# Nanobody replacements against a halobacterial CTP synthetase

The target is CTP synthetase from Halobacteria.

Target sequence: MSEVIVAGGDPEEIGAALEAQGGTVRYAEGTANRSALEAAGIERADALVVTDAGLATSVTVALERNPDLRTVIYARESAPEFVRGQADHIVDPELLGPDTLAEELLR

Starting nanobody (VHH) sequence: QLQLVESGGGLVQAGGSMRLSCAASGFTSILVSGWHRQAPGKQRELVAKIRDDVTYYDDSVKGRFTISRDNTKNTVYLQMNSLKVEDTAVYYCAALDKPGGRLYNYWGQGTQVTVSS

Predicted structure:
């Protein structure tokens, strides 16, 4: 039973795809700052999916709270360079659709 | 050290053909390869992608463009036939790499394709 937090507006509907694969999805509100991540349950989550490249700092904040967290950037815009060493996955939705990504994440 | 380099762009007359190449150096586990394009003043859009032997094409290029991959050279091609002025754009190679199970998307710097009437 995997708990995944989704940040950003989720334009590709990765949240729905994760639920279809049996995951439990929570959403971090707004800018997905520390408070929003904590309210969504980041300390006990298995993964974080950031759907807006402009929110990439949420990866850093999330890892401070949960160092074992799997972290994903899932956005059409290029991820900032600073996050490429922190995120476990950086995926363009046009190359890999949400159903396939959800299968890869929840295996 | 990981690098995608496009080549083969240039000027071509409408109705002509052109083949773009994307050499992937340093990659060992490419899962998906793709071509995007960005015309002046427009958003970047997916043109074609290939995973294993399964291909996808944008409707605007179906029947005219063909994506292929040569795994021995770690190179992806885009064969563009029956070119139209609206195909004018910077074409970018993209790859989704999966080393050790981590999915990482990379972009090339782009190659200009200009189709003149």
């Amino acid at each position: 039973m995997s708990e995944v937090i989704v940040a950003g507006g989720d334009p590709e509907e990765i949240g729905a795809a994760l639920e279809a694969q049996g995951g439990t999805v929570r959403y971090a509100e707004g800018t997905a700052n520390r408070s929003a991540l904590e309210a969504a349950g980041i300390e006990r989550a298995d993964a974080l999916v950031v759907t807006d490249a402009g929110l990439a700092t949420s990866v850093t904040v999330a890892l401070e709270r949960n160092p074992d967290l799997r972290t994903v950037i899932y956005a059409r815009e290029s991820a900032p360079e600073f996050v490429r060493g922190q995120a476990d996955h950086i995926v363009d939705p046009e190359l890999l659709g949400p159903d396939t990504l959800a299968e890869e994440l929840l295996r | 050290q990981l690098q995608l380099v496009e080549s083969g762009g240039g000027l071509v007359q409408a109705g002509g053909s052109m083949r773009l190449s994307c050499a992937a150096s340093g990659f060992t586990s490419i899962l998906v390869s793709g071509w995007h394009r960005q015309a002046p003043g427009k958003q970047r859009e997916l043109v074609a992608k290939i995973r294993d032997d399964v291909t996808y094409y944008d409707d605007s290029v179906k029947g005219r463009f063909t994506i292929s991959r040569d795994n021995t050279k770690n190179t992806v091609y885009l064969q563009m036939n029956s070119l139209k002025v609206e195909d004018t754009a910077v074409y970018y190679c993209a790859a989704l790499d999966k080393p050790g199970g981590r999915l990482y998307n990379y972009w090339g710097q782009g190659t200009q394709v200009t189709v003149s009437s």

All structures and outcomes here are computed rather than measured, with each effect obtained by comparing predicted interfaces.

Trial 1. Applied to the starting design, N105T in CDR3 is predicted to favor binding. Both residues pair their backbone with target I90, rest against target D92 and hydrogen-bond to its backbone. Threonine adds a side-chain bond to the I90 backbone, which may outweigh the loss of two other bonds, from this position's backbone to target R84 and from binder H36 to target D92. The variant becomes the current lead.

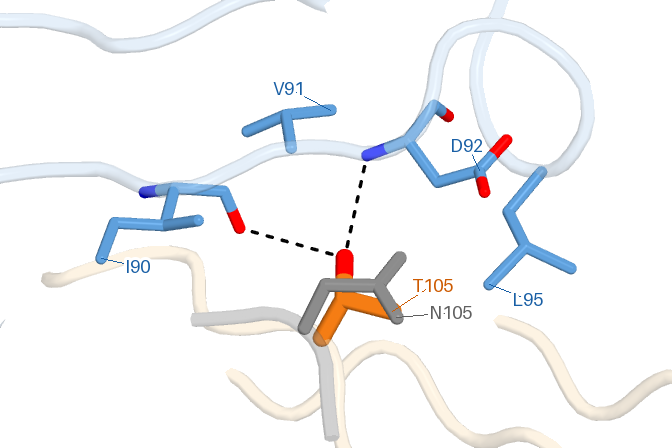
N105T beside target I90, V91, D92 and L95, with the old side chain gray, the new one orange and target residues blue. Here and below, any dashes link polar atoms that lie close in one sampled model; the text follows the consensus of the predictions, so the two can differ.

Trial 2. With L103N in CDR3, the binder is expected to bind far less tightly. Leucine lies against target H89, V91 and E104 while its backbone bonds to target H89 and I90. The variant cannot be placed reliably, so its contacts are unknown, but a polar amide is probably a poor substitute for nonpolar cover over this target strand. L103 stays.

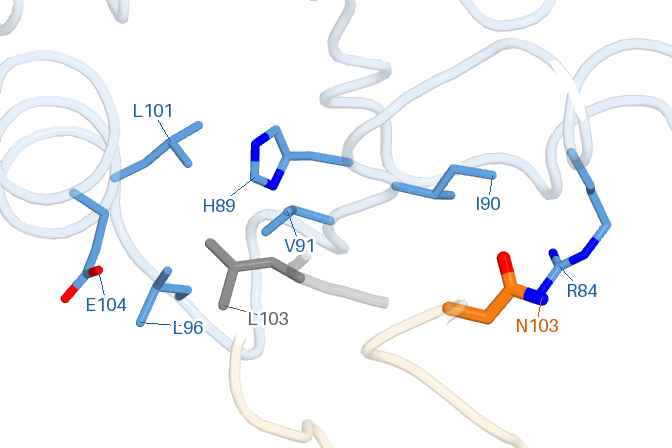
L103N laid onto the earlier pose, with target R84, H89, I90, V91, L96, L101 and E104.

Trial 3. The predicted affinity of the K49W variant, set against the current lead, comes out behind. This CDR2 lysine bonds to the backbone of target E94 and L95 and leans on L95, whereas tryptophan only grazes them. Binder Y104 gains packing against target H89, but this apparently does not make up for losing an amine well suited to the target loop's carbonyls. K49 stays.

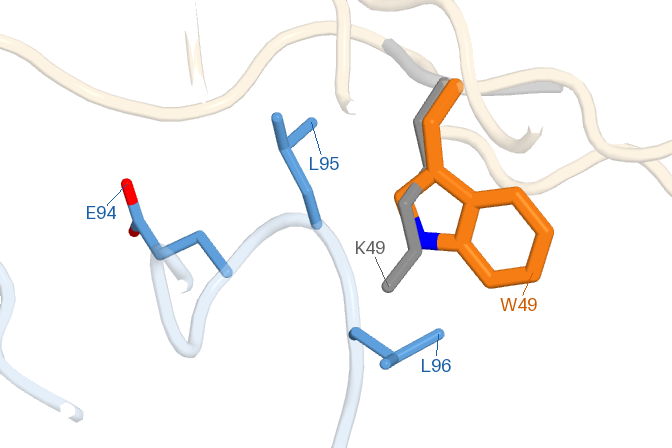
K49W with target E94, L95 and L96.

Trial 4. The R51Y form of the binder is modelled to grip the target about as tightly as the current lead. Arginine at this CDR2 position only brushes target L96 and T100. Tyrosine settles against that leucine, but the added packing brings no clear benefit, and the replacement is not kept.

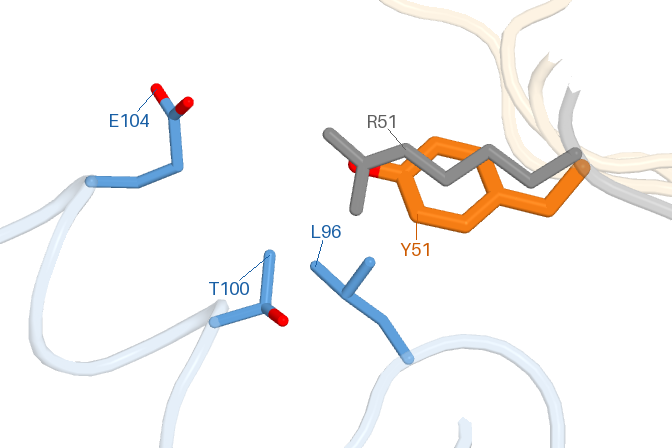
R51Y with target L96, T100 and E104.

Trial 5. Applied to the current lead, V32F in CDR1 is predicted to strongly disfavor binding. Valine sits against target L95. Phenylalanine reaches both L95 and L96 of the target, while binder H36 loses its own contact with L95. The large ring may disturb the fit of neighboring side chains around that leucine. V32 stays.

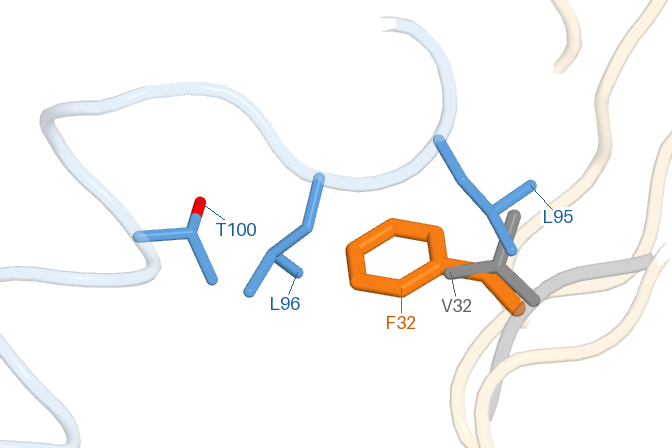
V32F with target L95, L96 and T100.

Trial 6. With A95G in CDR3, the binder is expected to bind less tightly. Alanine and glycine both make only marginal contact with target L95, and binder H36 regains its bond to target D92, so the contacts do not explain the loss. Glycine may loosen the base of the loop. The binder keeps A95.

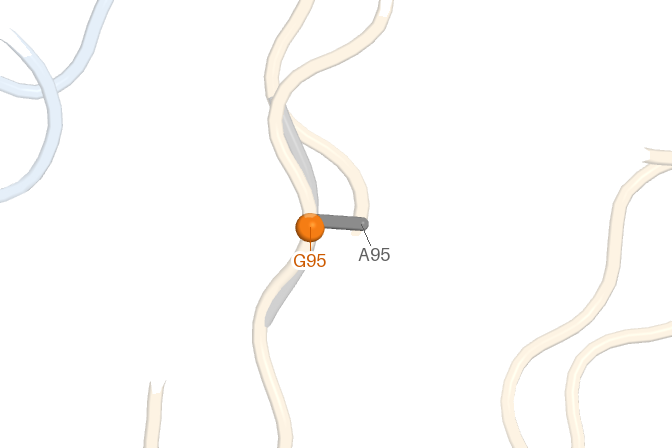
A95G, with no target residue close enough to be drawn.

Trial 7. The computed affinity of the Y104S variant comes out behind that of the current lead. This CDR3 tyrosine bonds to the backbone of target R84 and A87 and rests on target I90. Serine bonds only to R84. It also carries a hydroxyl, but is probably too short to reach both backbone sites, and it is not adopted.

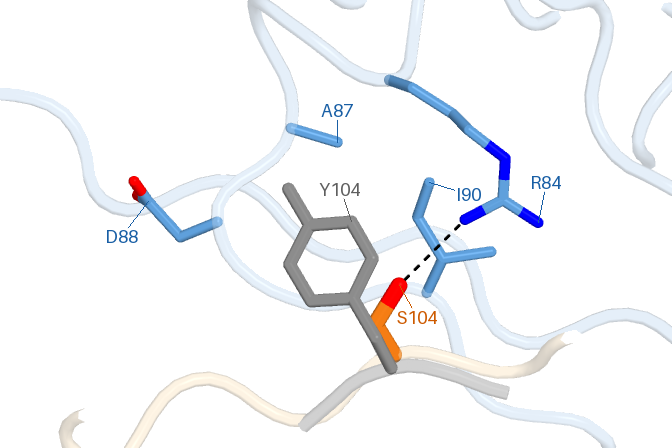
Y104S with target R84, A87, D88 and I90.

Trial 8. The R51K form is predicted to hold the target about as tightly as the current lead. Lysine preserves the positive charge in CDR2 but gives up arginine's faint contacts with target L96 and T100, suggesting that they contribute little. The current lead is unchanged.

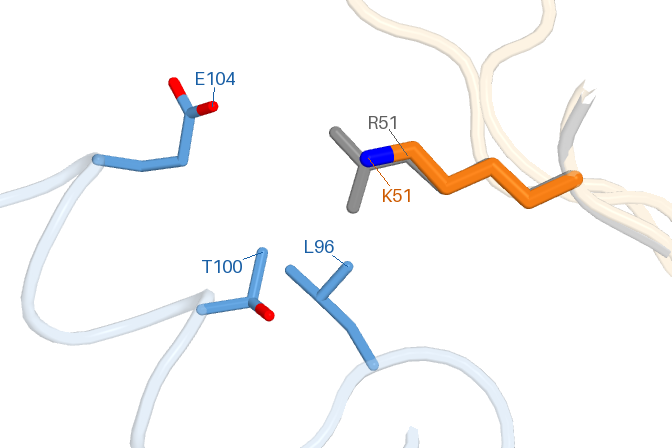
R51K with target L96, T100 and E104.

Trial 9. Applied to the current lead, G34P in CDR1 is computed to weigh heavily against binding. Glycine just skims target L95, and the variant has no dependable placement on the target. Proline restricts the backbone and removes its amide hydrogen, which could distort the binder here. G34 stays.

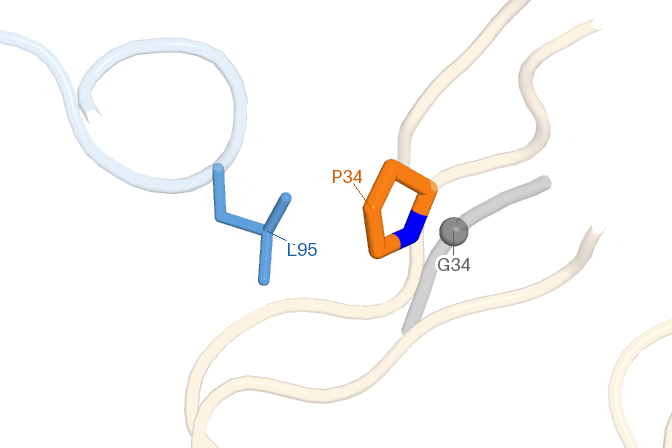
G34P with target L95.

Trial 10. With Y104D, the binder is expected to bind less tightly. Aspartate forms a salt bridge with target R84 in place of tyrosine's bonds to the R84 and A87 backbone and its packing against target I90. Binder R102 gains bonds to the backbone of target A87 and D88, while binder T105 loses packing against target D92. As with serine, a short side chain seems unable to replace what tyrosine reaches. The replacement is dropped.

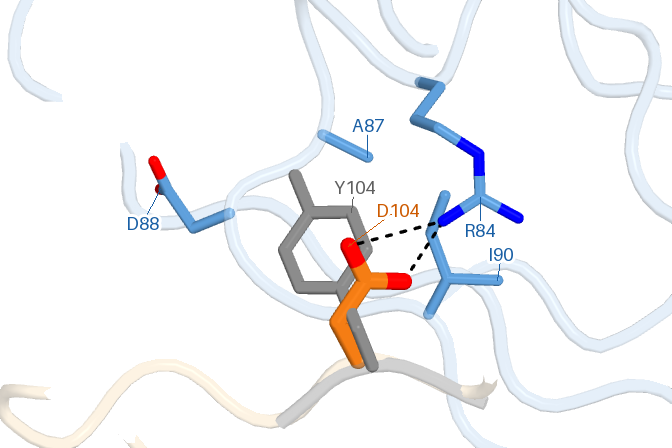
Y104D with target R84, A87, D88 and I90.

Trial 11. The predicted affinity of the R51N variant, set against the current lead, comes out about even. Asparagine loses the glancing contacts with target L96 and T100 and forms no lasting ones. Neither length nor positive charge appears necessary at this CDR2 position. The replacement is not carried forward.

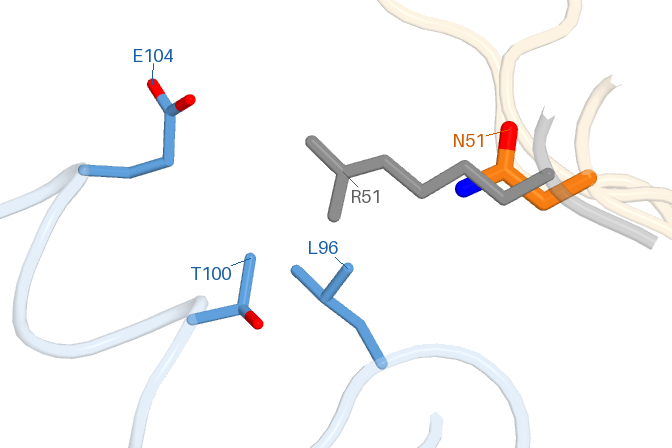
R51N with target L96, T100 and E104.

Trial 12. The G34K form is modelled to grip the target about as tightly as the current lead. Where glycine hardly meets target L95, lysine extends from CDR1 to form salt bridges with target D92 and E94 and lie against E94 and L95. Binder W107 also gains contact with target S78 and I90, but binder H36 and K49 stop packing against target L95. Those losses, plus the cost of stripping water from charged groups, may cancel the gains. G34 stays.

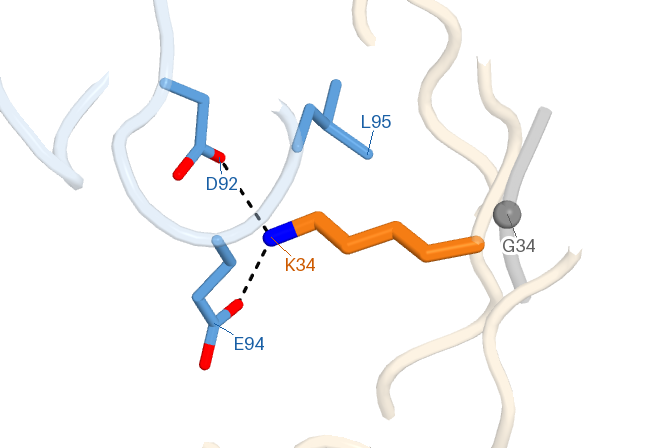
G34K with target D92, E94 and L95.

Trial 13. Applied to the current lead, A94Y is predicted to strongly disfavor binding. This alanine, at the base of CDR3, sets its methyl group against target L95. No reliable pose emerges for the variant, plausibly because a ring cannot fit where the two proteins already come so close. A94 stays.

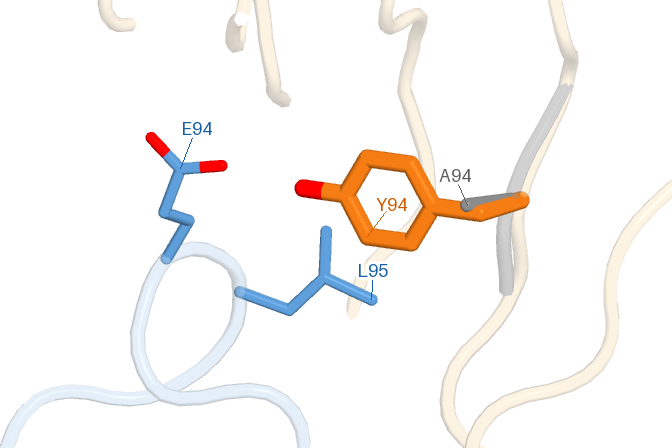
A94Y laid onto the earlier pose, with target E94 and L95.

Trial 14. With A94W/Y104V, both in CDR3, the binder is expected to bind far less tightly. Tryptophan keeps alanine's contact with target L95, but binder V32, H36 and K49 all lose their packing there. Valine retains none of tyrosine's contacts with target R84, A87 and I90. New contacts from binder L31 to target L96 and E104, and from binder R51 to target T100, suggest a shifted interface. The loss cannot be assigned to either replacement alone, and neither is kept.

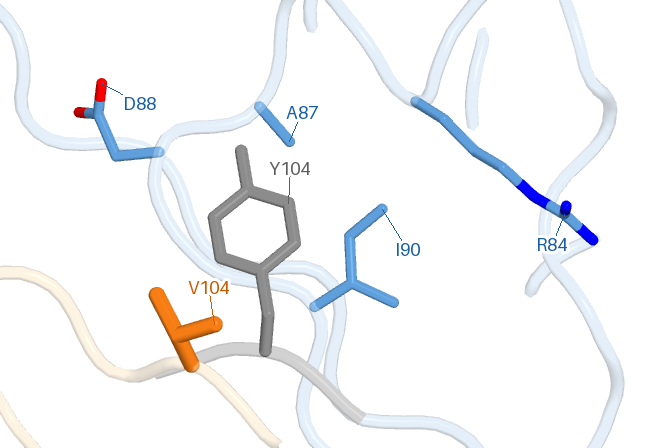
Y104V with target R84, A87, D88 and I90.

Trial 15. The predicted affinity of the Y104K variant, set against the current lead, comes out ahead. Like tyrosine, lysine bonds to the backbone of target R84 and A87 and rests on target I90, although binder T105 loses packing against target D92. The contacts alone do not explain the gain. Lysine has the reach that serine and aspartate lack, and its charge may suit the backbone carbonyls and nearby target D88. N105T/Y104K becomes the current lead.

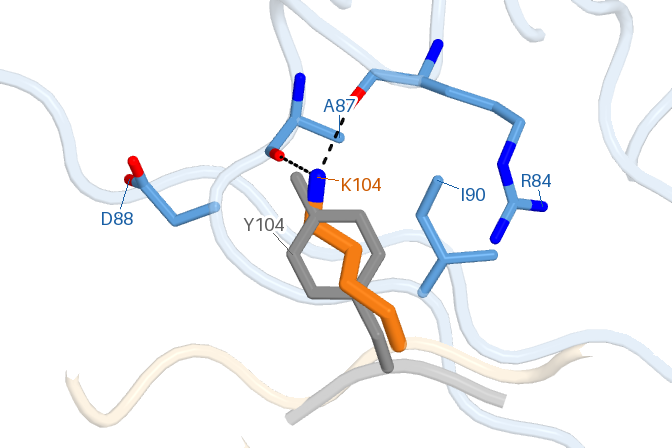
Y104K with target R84, A87, D88 and I90.

Trial 16. The S29N form is computed to hold the target about as tightly as the current lead. Neither residue at this CDR1 position makes lasting contact with the target, so exchanging one small polar side chain for another probably leaves the interface undisturbed. S29 stays.

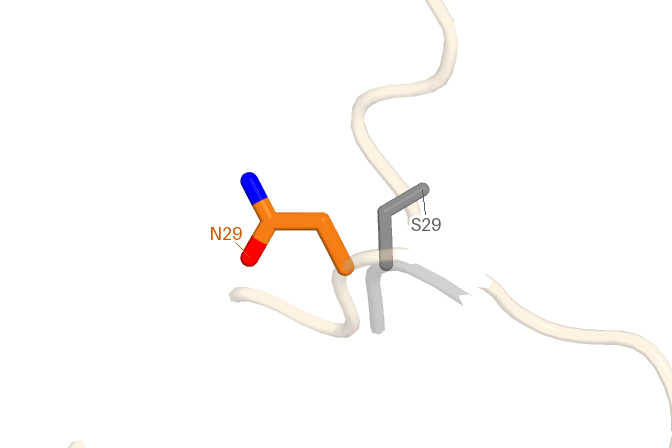
S29N, with no target residue close enough to be drawn.

Trial 17. Applied to the current lead, L96R in CDR3 is predicted to strongly disfavor binding. The binder's leucine nestles against target V91 and L96. The variant cannot be positioned with confidence, and a likely reason is that this nonpolar patch offers a long, charged side chain little compensation for leaving water. The leucine stays.

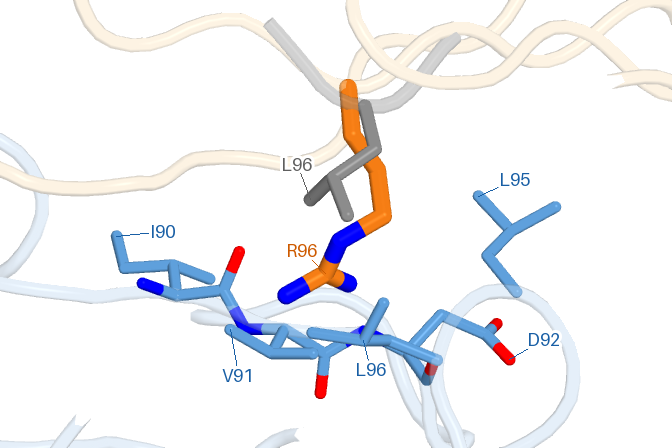
L96R laid onto the earlier pose, with target I90, V91, D92, L95 and L96.

Trial 18. With R51Q/P99A, the binder is expected to bind more tightly. Glutamine in CDR2 gives up arginine's slight contact with target L96 and T100, and neither proline nor alanine at CDR3 position 99 engages the target steadily, so the contacts leave the gain unexplained. Removing proline might let the loop settle better, but neither replacement is tested alone. Both join the current lead.

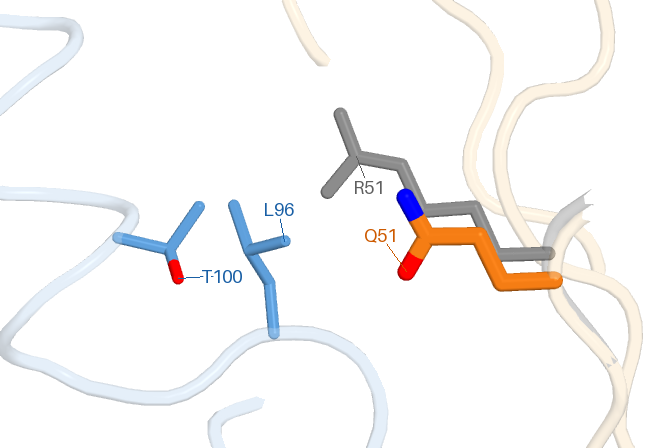
R51Q with target L96 and T100.

Trial 19. The computed affinity of the V32M/K49I variant comes out far behind that of the current lead. V32 in CDR1 and K49 in CDR2 both press against target L95, and the lysine bonds to the backbone of target E94 and L95. The variant yields no trustworthy pose. Isoleucine's side chain cannot make those bonds, and methionine may crowd the site, but their effects cannot be separated. Neither is kept.

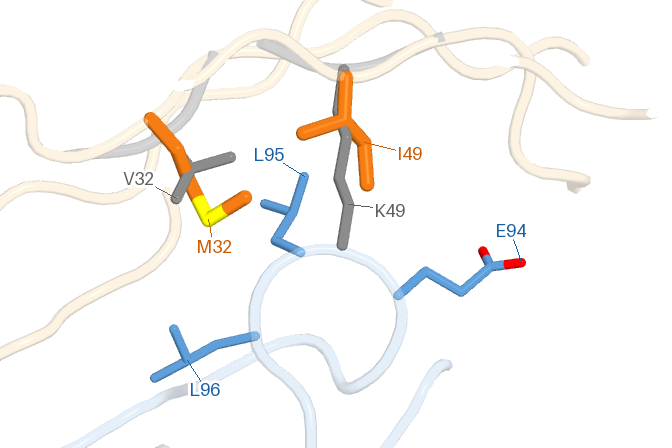
V32M/K49I laid onto the earlier pose, with target E94, L95 and L96.

The best design overall carries R51Q/P99A/Y104K/N105T. It is predicted to bind far better than the starting design, with a confidently modelled interface.

Final sequence: QLQLVESGGGLVQAGGSMRLSCAASGFTSILVSGWHRQAPGKQRELVAKIQDDVTYYDDSVKGRFTISRDNTKNTVYLQMNSLKVEDTAVYYCAALDKAGGRLKTYWGQGTQVTVSS

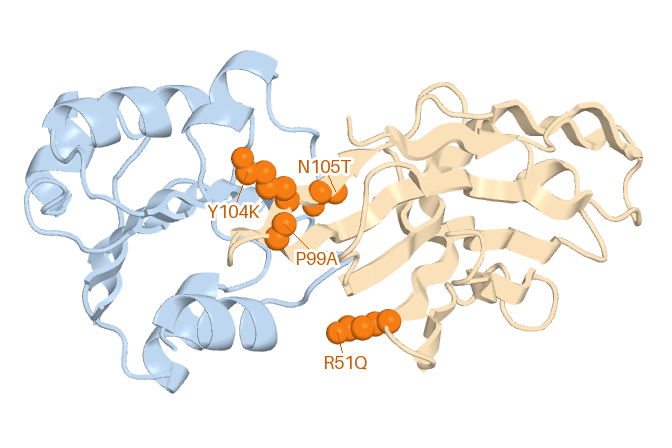
The whole final complex, with the target pale blue, the binder pale orange and the side chains of R51Q/P99A/Y104K/N105T as orange spheres.

The predictions favor a binder whose CDR3 runs along the target strand from H89 to V91, with binder positions 103 and 105 pairing their backbones with target I90. They prefer threonine at 105, whose hydroxyl bonds to the backbone of target I90 and D92, and a long hydrogen-bond donor at 104, where lysine does best of those tried, to reach the backbone of target R84 and A87. Nonpolar leucines at binder 96 and 103 cover target V91. Binder K98 and R102 form salt bridges with target E104 and D88, respectively, although no trial tests their value.

Around target L95, the predictions favor compact side chains at binder 32 and 94, with binder H36 alongside and lysine at 49 bonding to the backbone of target E94 and L95. Binder 51 tolerates varied side chains. The predictions disfavor large rings at binder 32, 49 and 94, polar or charged substitutes for the two leucines, short side chains at 104, proline at 34 and glycine at 95. Added packing or salt bridges bring no predicted gain in these trials when they displace existing contacts around target L95 or with the backbone of target R84 and A87.